# Designing a minibinder against a GntR-type domain: a notebook

The target was the HTH gntR-type domain-containing protein from *Pseudonocardia*; domains of this family are best known from bacterial transcription regulators that bind DNA. The binder was a helical minibinder of 87 residues.

Target sequence: MTVELDVRSLVDAVTRALRERILRGEIVPGTPVTEKSVSDEFAVARPTAKAAVERLVFDGLLRRQANKTARVPVLTLAEVGDVYFSRTLLELGAIEVVAARGEVPDDARLALERFDLAFGRGDVSAVVEADVEFHQALVDAAGSARLSRMYASLMAEFHLCVARVQVLGRLDRSTLAAEHAAVLAAVEAADPALASTELEAHITGARDRILAVYAADS

Starting design: DAFREFLREFREELRDYLARFNDDLLEQLESIRDPREILELLWMMYKDGARIDEELRERLIELVRRYFEETGDDMRIRLAVKVLRRI

The predicted pose of the binder on its target:
Amino acid sequence: MTVELDVRSLVDAVTRALRERILRGEIVPGTPVTEKSVSDEFAVARPTAKAAVERLVFDGLLRRQANKTARVPVLTLAEVGDVYFSRTLLELGAIEVVAARGEVPDDARLALERFDLAFGRGDVSAVVEADVEFHQALVDAAGSARLSRMYASLMAEFHLCVARVQVLGRLDRSTLAAEHAAVLAAVEAADPALASTELEAHITGARDRILAVYAADS
Amino acid sequence: DAFREFLREFREELRDYLARFNDDLLEQLESIRDPREILELLWMMYKDGARIDEELRERLIELVRRYFEETGDDMRIRLAVKVLRRI
């Protein structure tokens, strides 16, 4: 006896599976993702495949011009730099508010535990996901729903930046752990100036590392 | 030992629910070897939209408190309870 499936649950499942494959780099930049290919691969009806593709376009993980085929975006060096610039503006604005309260968000602590576990396993996708969740938790703690939504959209593009380059082998675990800890220590100390300094250094370091990878591939 | 007993009870409470909700999470439950993976499973349940009734939630909170109090891990209790209240 099969359990009755919710149509929204099936769209969600296909969307999630496609998102993971895009973010792992299994669907490389420039690759078309069509309703037909999704319908065929997941053995789902065309409307379900269409809904999943449309959600990914809305989220920025697929890009489409004027009724053309949706494709995994190809990010330029300039676009990668702009993602990190935008992160800096939004995250530094949020961290000033959050650090003034002197309370480390529990979701940020949870994300760092997951980061360490994933890093120990060598699970690149989980490491990136946990890093995204860490930064999102800091932004969310500022308490602005609009800021949280804007930031989530930006972090979809951040995922694309890191998915291309398999960055785990180029990450220094001890350096990243120290950077994350320094940010949280500054928040716990209720020191917005220090928290901003540590977070900016962290984002800048991450930017420099990813840009070097993008330049090397050229 | 204490983790093995906790895990047996934890699995007993969640096995039927996860079998109906999400096979991947059921597999994750059955593969747990490390206390840190308890919190990871609970977080993945929340992220995937799991909803448990109040009776199950209370039993899970009691299990988590009982085990982690004996190991002195108050931070993990607080984080796990917070996630359980979101599910």

The starting design laid two of its helices, the third and the fifth, against helices of the target. On helix 3, Leu39 rested on target Leu110, and Trp43 lay against target Leu110, Arg114 and Glu133. Glu40 covered target Leu117 and paired with target Arg121, while Lys47 formed salt bridges with target Glu129 and Glu133. On helix 5, Met75 leaned on target Arg109, and a row of basic residues faced acidic ones: Arg76 met target Glu113, Arg78 and Lys82 met target Asp106, and Arg86 met target Asp107. Arg78 also sat close to target Arg109, a like charge.

Every structure and every outcome below was computed; nothing here has been tested at the bench. Each trial was compared with the current lead, the best design so far.

## Trial 1: M75Q

The substitution replaced Met75, on helix 5, with glutamine. The methionine had rested on target Arg109, a greasy side chain against a charged one.

Predicted affinity rose, and M75Q was carried forward. Gln75 still lay against target Arg109 and added a hydrogen bond to target Glu113. Elsewhere, binder Arg36 gained a salt bridge with target Asp116. A likely reason is that a polar side chain suits these charged neighbors better than methionine does.

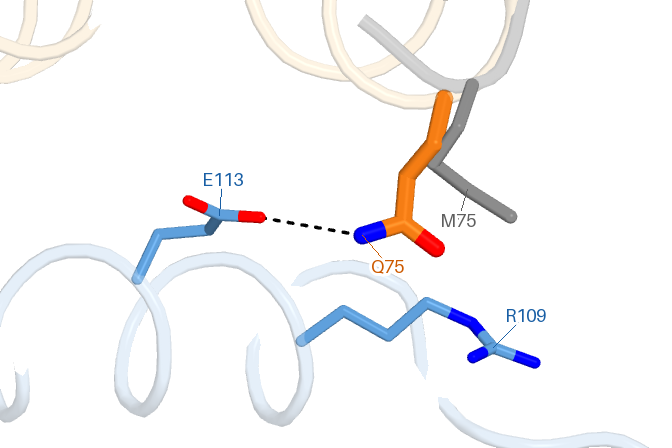
Close-up of M75Q, with the old side chain in gray, the new one in orange and target residues Arg109 and Glu113 in blue. The close-ups each come from a single predicted structure, whose polar contacts are dashed; the discussion ignores those that don't recur across predictions.

## Trial 2: E40D

Here Glu40, in the middle of helix 3, became aspartate, which keeps the negative charge on a shorter side chain. In the current lead the glutamate paired with target Arg114 and covered target Leu117.

The variant was a better predicted binder and became the current lead. Asp40 kept both contacts. Nearby, Trp43 gained a hydrogen bond to target Glu133, while Gln75 lost its bond to target Glu113. The shorter acid may simply fit better here, though the contacts at position 40 itself do not show why.

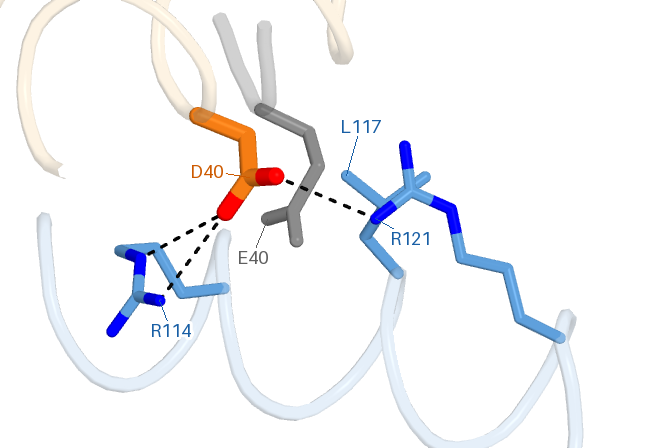
Close-up of E40D beside target residues Arg114, Leu117 and Arg121.

## Trial 3: R78Y, R86N

Two arginines on helix 5 were replaced together. Arg78 formed a salt bridge with target Asp106 while sitting near target Arg109; Arg86 paired with target Asp107.

Binding was predicted to weaken greatly, so the current lead stayed in place. The model could no longer place either new side chain with confidence, so no new contacts can be read. Both substitutions removed a positive charge facing an acidic residue, which probably contributed, but the trial cannot divide the loss between them.

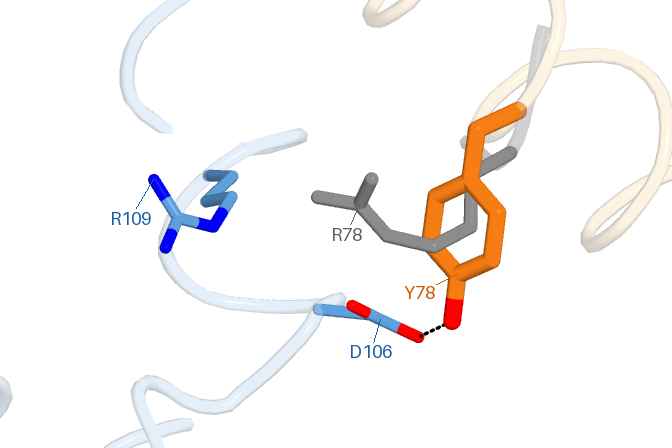
Close-up of R78Y beside target residues Asp106 and Arg109.

## Trial 4: R8E, R36A, D48R

This trial changed three sites. Arg8, on helix 1, had no steady contact with the target. Arg36, on helix 3, lay over target Leu117, and Asp48, at the other end of that helix, paired with target Arg16.

Predicted affinity fell sharply, and none of the three was kept. Ala36 made only a faint contact with target Leu117. Arg48 now faced target Arg16, a like charge, though it found a new partner in target Glu20. The repulsion at Arg16 and the trimmed side chain at 36 are both plausible causes, not separated here.

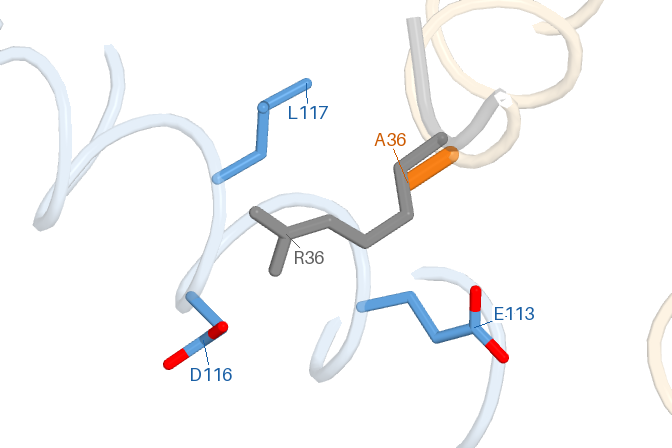
Close-up of R36A beside target residues Glu113, Asp116 and Leu117.

## Trial 5: R4E, W43H

Arg4, on helix 1, did not steadily touch the target. Trp43, on helix 3, lay against target Leu110, Arg114 and Glu133 and hydrogen-bonded to Glu133. The substitutions made them glutamate and histidine.

The pair was predicted to strengthen binding, and both changes entered the current lead. His43 reproduced every contact of the tryptophan with a smaller ring, and Glu4 stayed clear of the target. The contacts therefore do not explain the gain, nor show which substitution brought it.

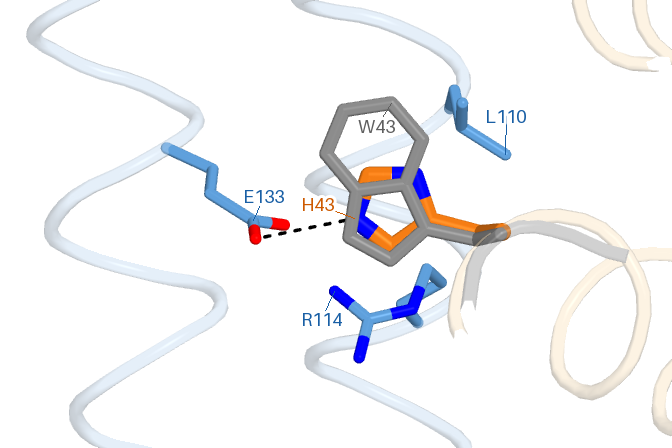
Close-up of W43H beside target residues Leu110, Arg114 and Glu133.

## Trial 6: D40E, H43Y, D48S

All three sites lie on helix 3. Asp40 now bridged target Arg114 and Arg121 and covered target Leu117. His43 touched target Leu110, Arg114 and Glu133, and Asp48 paired with target Arg16.

This was a poorer predicted binder, and the current lead was unchanged. Glu40 kept target Arg114 but lost Arg121, Tyr43 matched the histidine's contacts, and Ser48 reached nothing steadily. Serine carries no charge to offer target Arg16, a likely part of the loss, though the three effects remain entangled.

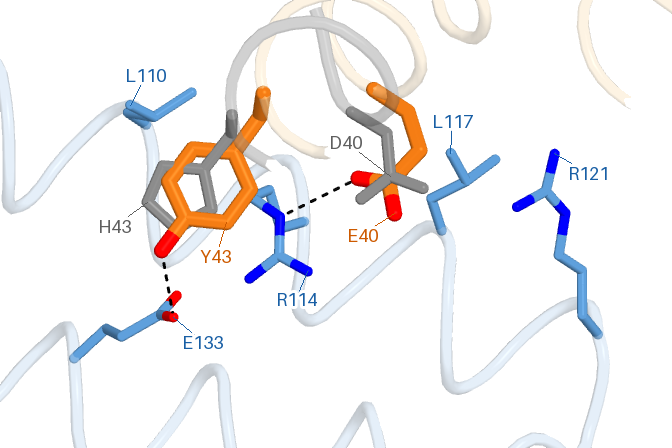
Close-up of H43Y and D40E beside target residues Leu110, Arg114, Leu117, Arg121 and Glu133.

## Trial 7: D40E, D74S

The glutamate at position 40 was tried again, now with Asp74 on helix 5 changed to serine. Asp40 held target Arg114 and Arg121; Asp74 had no steady contact.

Predicted affinity decreased by a large margin, and the current lead stood. Glu40 again kept target Arg114 and lost Arg121, while His43 no longer lay against target Glu133. Losing one charge pair may have hurt, but it seems a thin explanation for so large a drop, and the share due to D74S is unknown.

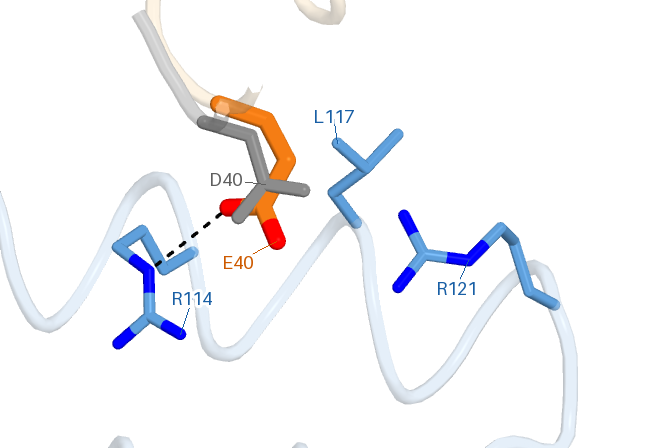
Close-up of D40E beside target residues Arg114, Leu117 and Arg121.

## Trial 8: I52L

Ile52 sits in a loop, without steady contact with the target. The substitution exchanged it for leucine, a side chain of the same size and greasiness but a different shape.

The variant was predicted to bind less well and was set aside. Leu52 did not touch the target either; the one recorded change was that Lys82, on helix 5, no longer lay against target Asp106. The contacts do not explain how a loop residue would cause that.

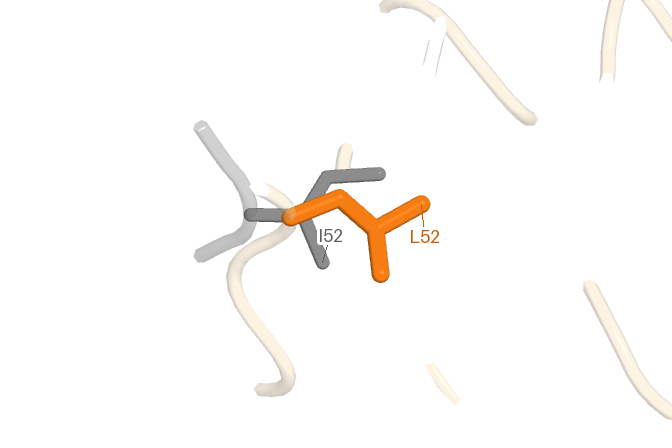
Close-up of I52L, with no target residue close enough to be drawn.

## Trial 9: R36L, R76Y

Two arginines were replaced, one on each contacting helix. Arg36 formed a salt bridge with target Asp116, and Arg76 formed one with target Glu113.

Binding was predicted to be far weaker, and neither change was kept. Neither Leu36 nor Tyr76 could be positioned reliably in the model. Neither new side chain carries the positive charge that had faced an acid, which is the likeliest common thread.

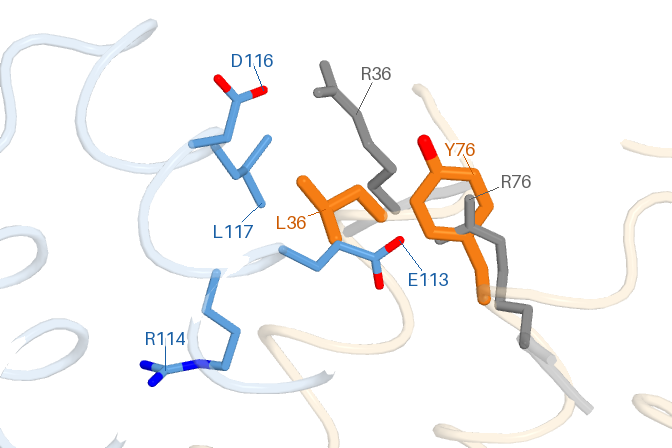
Close-up of R36L and R76Y, laid onto the earlier design's pose, beside target residues Glu113, Arg114, Asp116 and Leu117.

## Trial 10: E27R, Y46M, V83L

Glu27, on helix 2, and Tyr46, on helix 3, had no steady target contact. Val83, on helix 5, made only a light one with target Leu110.

Predicted affinity fell, and the current lead remained. Leu83 did settle more fully against target Leu110, and His43 gained a hydrogen bond to target Arg114 while losing its contact with target Glu133. Extra greasy contact was thus not enough to rescue the set, and the contacts do not reveal which substitution did the harm.

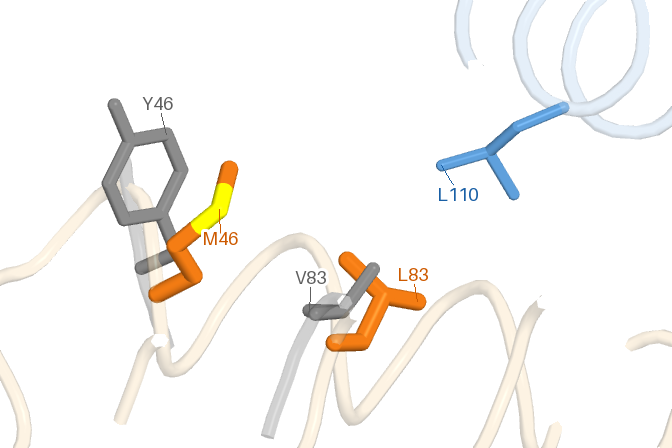
Close-up of V83L and Y46M beside target residue Leu110.

## Trial 11: L60A, K82G

Leu60, on helix 4, did not steadily touch the target. Lys82, on helix 5, lay against target Asp106 and formed a salt bridge with it. They became alanine and glycine.

The double variant was a much poorer predicted binder and was dropped. Gly82 has no side chain with which to reach target Asp106, and that contact vanished. Losing the charge pair probably mattered, although L60A may also have contributed.

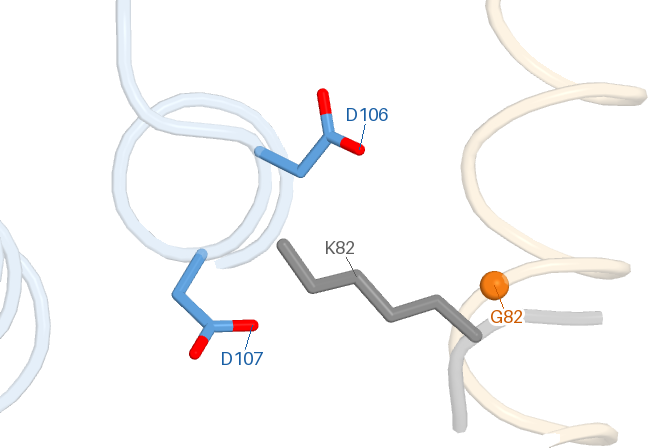
Close-up of K82G beside target residues Asp106 and Asp107.

## Trial 12: R36Y, H43Q, K47Y

Three contacting residues of helix 3 changed at once. Arg36 paired with target Asp116, His43 touched target Leu110, Arg114 and Glu133, and Lys47 formed salt bridges with target Glu129 and Glu133.

Predicted affinity dropped steeply, leaving the current lead as it was. None of the three new side chains had a trustworthy position. Two positive charges facing acidic residues were gone, a probable cause; the effect of glutamine at 43 cannot be separated.

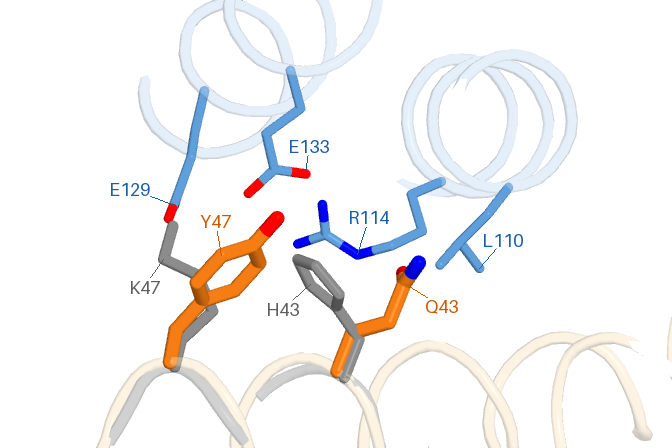
Close-up of H43Q and K47Y, laid onto the earlier design's pose, beside target residues Leu110, Arg114, Glu129 and Glu133.

## Trial 13: R36P, H43N, K47Y

The same three sites were changed again, with proline at 36, asparagine at 43 and tyrosine once more at 47. The residues replaced made the contacts described in the previous trial.

Once more, binding was predicted to weaken greatly, and nothing was carried forward. The model again gave no dependable placement for the new residues. Losing the charges of Arg36 and Lys47 remains a reasonable suspicion, with no single substitution to blame.

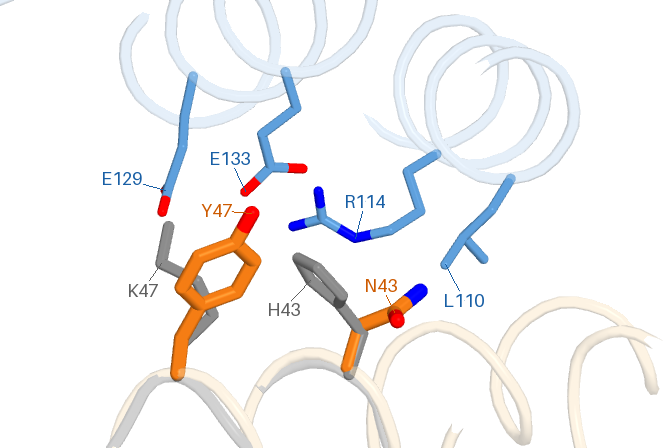
Close-up of H43N and K47Y, laid onto the earlier design's pose, beside target residues Leu110, Arg114, Glu129 and Glu133.

## Trial 14: R36A

This trial made the alanine substitution at position 36 alone. In the current lead, Arg36 paired with target Asp116.

The variant was predicted to bind far less well, and arginine stayed. Ala36 only grazed target Leu117. Asp40 lost its salt bridge with target Arg121 and His43 its contact with target Glu133, though Leu79 gained one with target Arg109. With no other substitution present, the loss belongs to R36A in this background, probably because alanine cannot answer target Asp116.

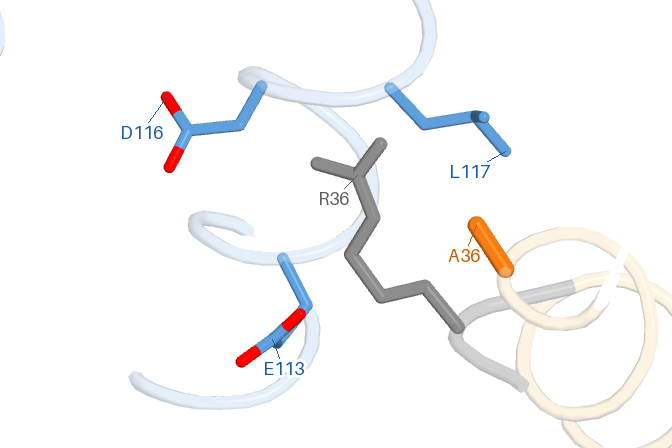
Close-up of R36A beside target residues Glu113, Asp116 and Leu117.

## Trial 15: L39A

Leu39, on helix 3, rested on target Leu110. Alanine kept the site nonpolar but much smaller.

Predicted affinity fell heavily, and the leucine was retained. Ala39 hardly reached target Leu110, and His43 lost its contact with target Glu133. The likely reason is size: alanine leaves much of the greasy contact unfilled.

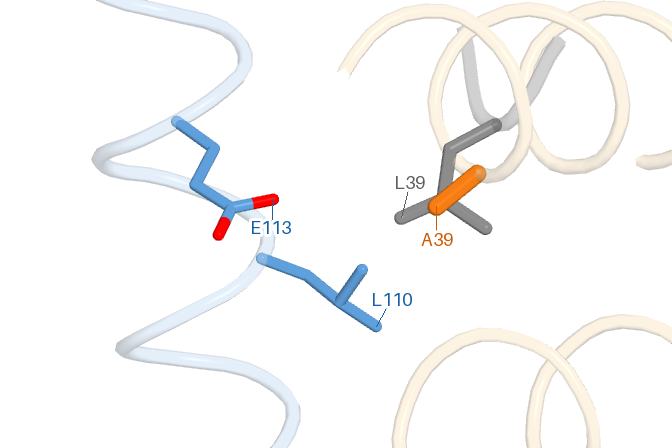
Close-up of L39A beside target residues Leu110 and Glu113.

## Trial 16: D34Q, R36A, M44H

Alanine at 36 returned, this time with two companions. Asp34, in the loop before helix 3, had no steady contact; Arg36 paired with target Asp116; Met44, on helix 3, made a slight contact with target Arg114.

The combination was a better predicted binder and became the current lead. Gln34 and Ala36 each touched target Leu117 lightly. His44 formed a hydrogen bond to target Arg114, as did His43, and Leu79 gained contact with target Arg109. The new polar contacts may have offset the lost salt bridge, but whether D34Q, M44H or both made alanine acceptable is unresolved.

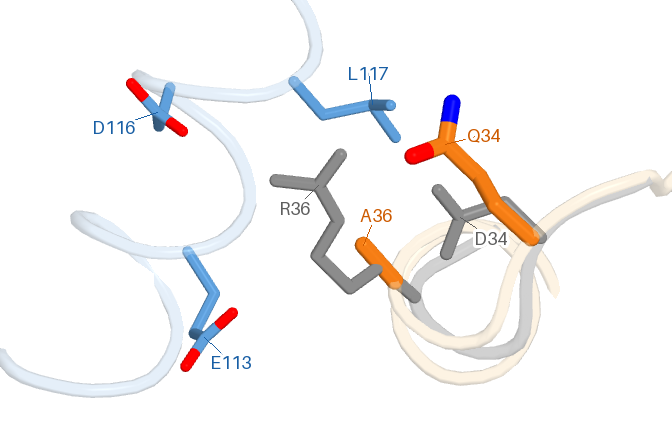
Close-up of R36A and D34Q beside target residues Glu113, Asp116 and Leu117.

## Trial 17: L39H

Leu39 was changed again, now to histidine. In the current lead it lay against target Leu110 and Glu113.

Binding was predicted to be much weaker, and the substitution was rejected. His39 had no reliable position in the model. A polar ring is probably a poor replacement for leucine against target Leu110.

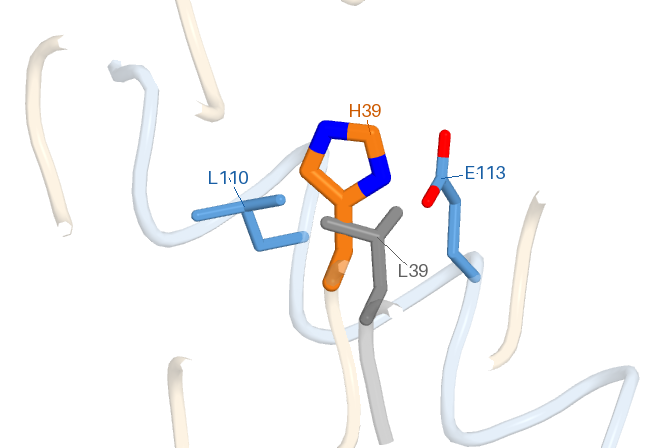
Close-up of L39H beside target residues Leu110 and Glu113.

## The final design

The lead from Trial 16 was the overall best, and it was predicted to bind far better than the starting design. It carried M75Q, E40D, R4E, W43H, D34Q, R36A and M44H.

Final design: DAFEEFLREFREELRDYLARFNDDLLEQLESIRQPAEILDLLHHMYKDGARIDEELRERLIELVRRYFEETGDDQRIRLAVKVLRRI

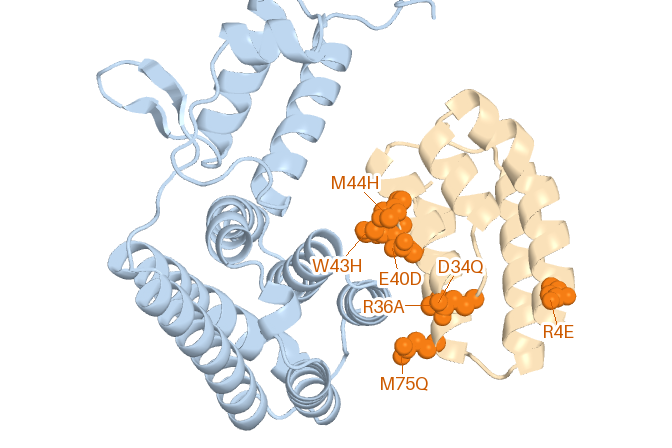
The whole final complex, with the target in pale blue, the binder in pale orange and the side chains that differ from the start as orange spheres.

## What this target wants from a binder

The predictions favor a binder that sets two helices against a target surface of mixed charge with a small greasy patch. On helix 3, position 39 needs a leucine for target Leu110; a smaller and a polar replacement each failed alone. Position 40 favors aspartate, facing target Arg114 and Arg121: it beat glutamate in a direct test, and glutamate's two returns, both in company, fared worse. Glu37 also pairs with target Arg121 in the final model, but was never varied.

Position 43 did well as histidine, although every test there came with other changes. Lys47 is best kept basic for target Glu133, with tyrosine failing twice in combinations, and Asp48 is best kept acidic, since arginine and serine both accompanied losses. Position 36 depends on its surroundings: alanine alone was costly, yet it was accepted alongside D34Q and M44H.

On helix 5, glutamine at 75 suits target Arg109 and Glu113. Basic side chains at 76, 78, 82 and 86 match target Glu113, Asp106 and Asp107, and every variant that removed one or two of them fell far behind, though never with a single site isolated. The things to avoid are stripping these charges, placing a positive charge by target Arg16, shrinking Leu39, and assuming that more greasy contact, or a site away from the target, is safe to change.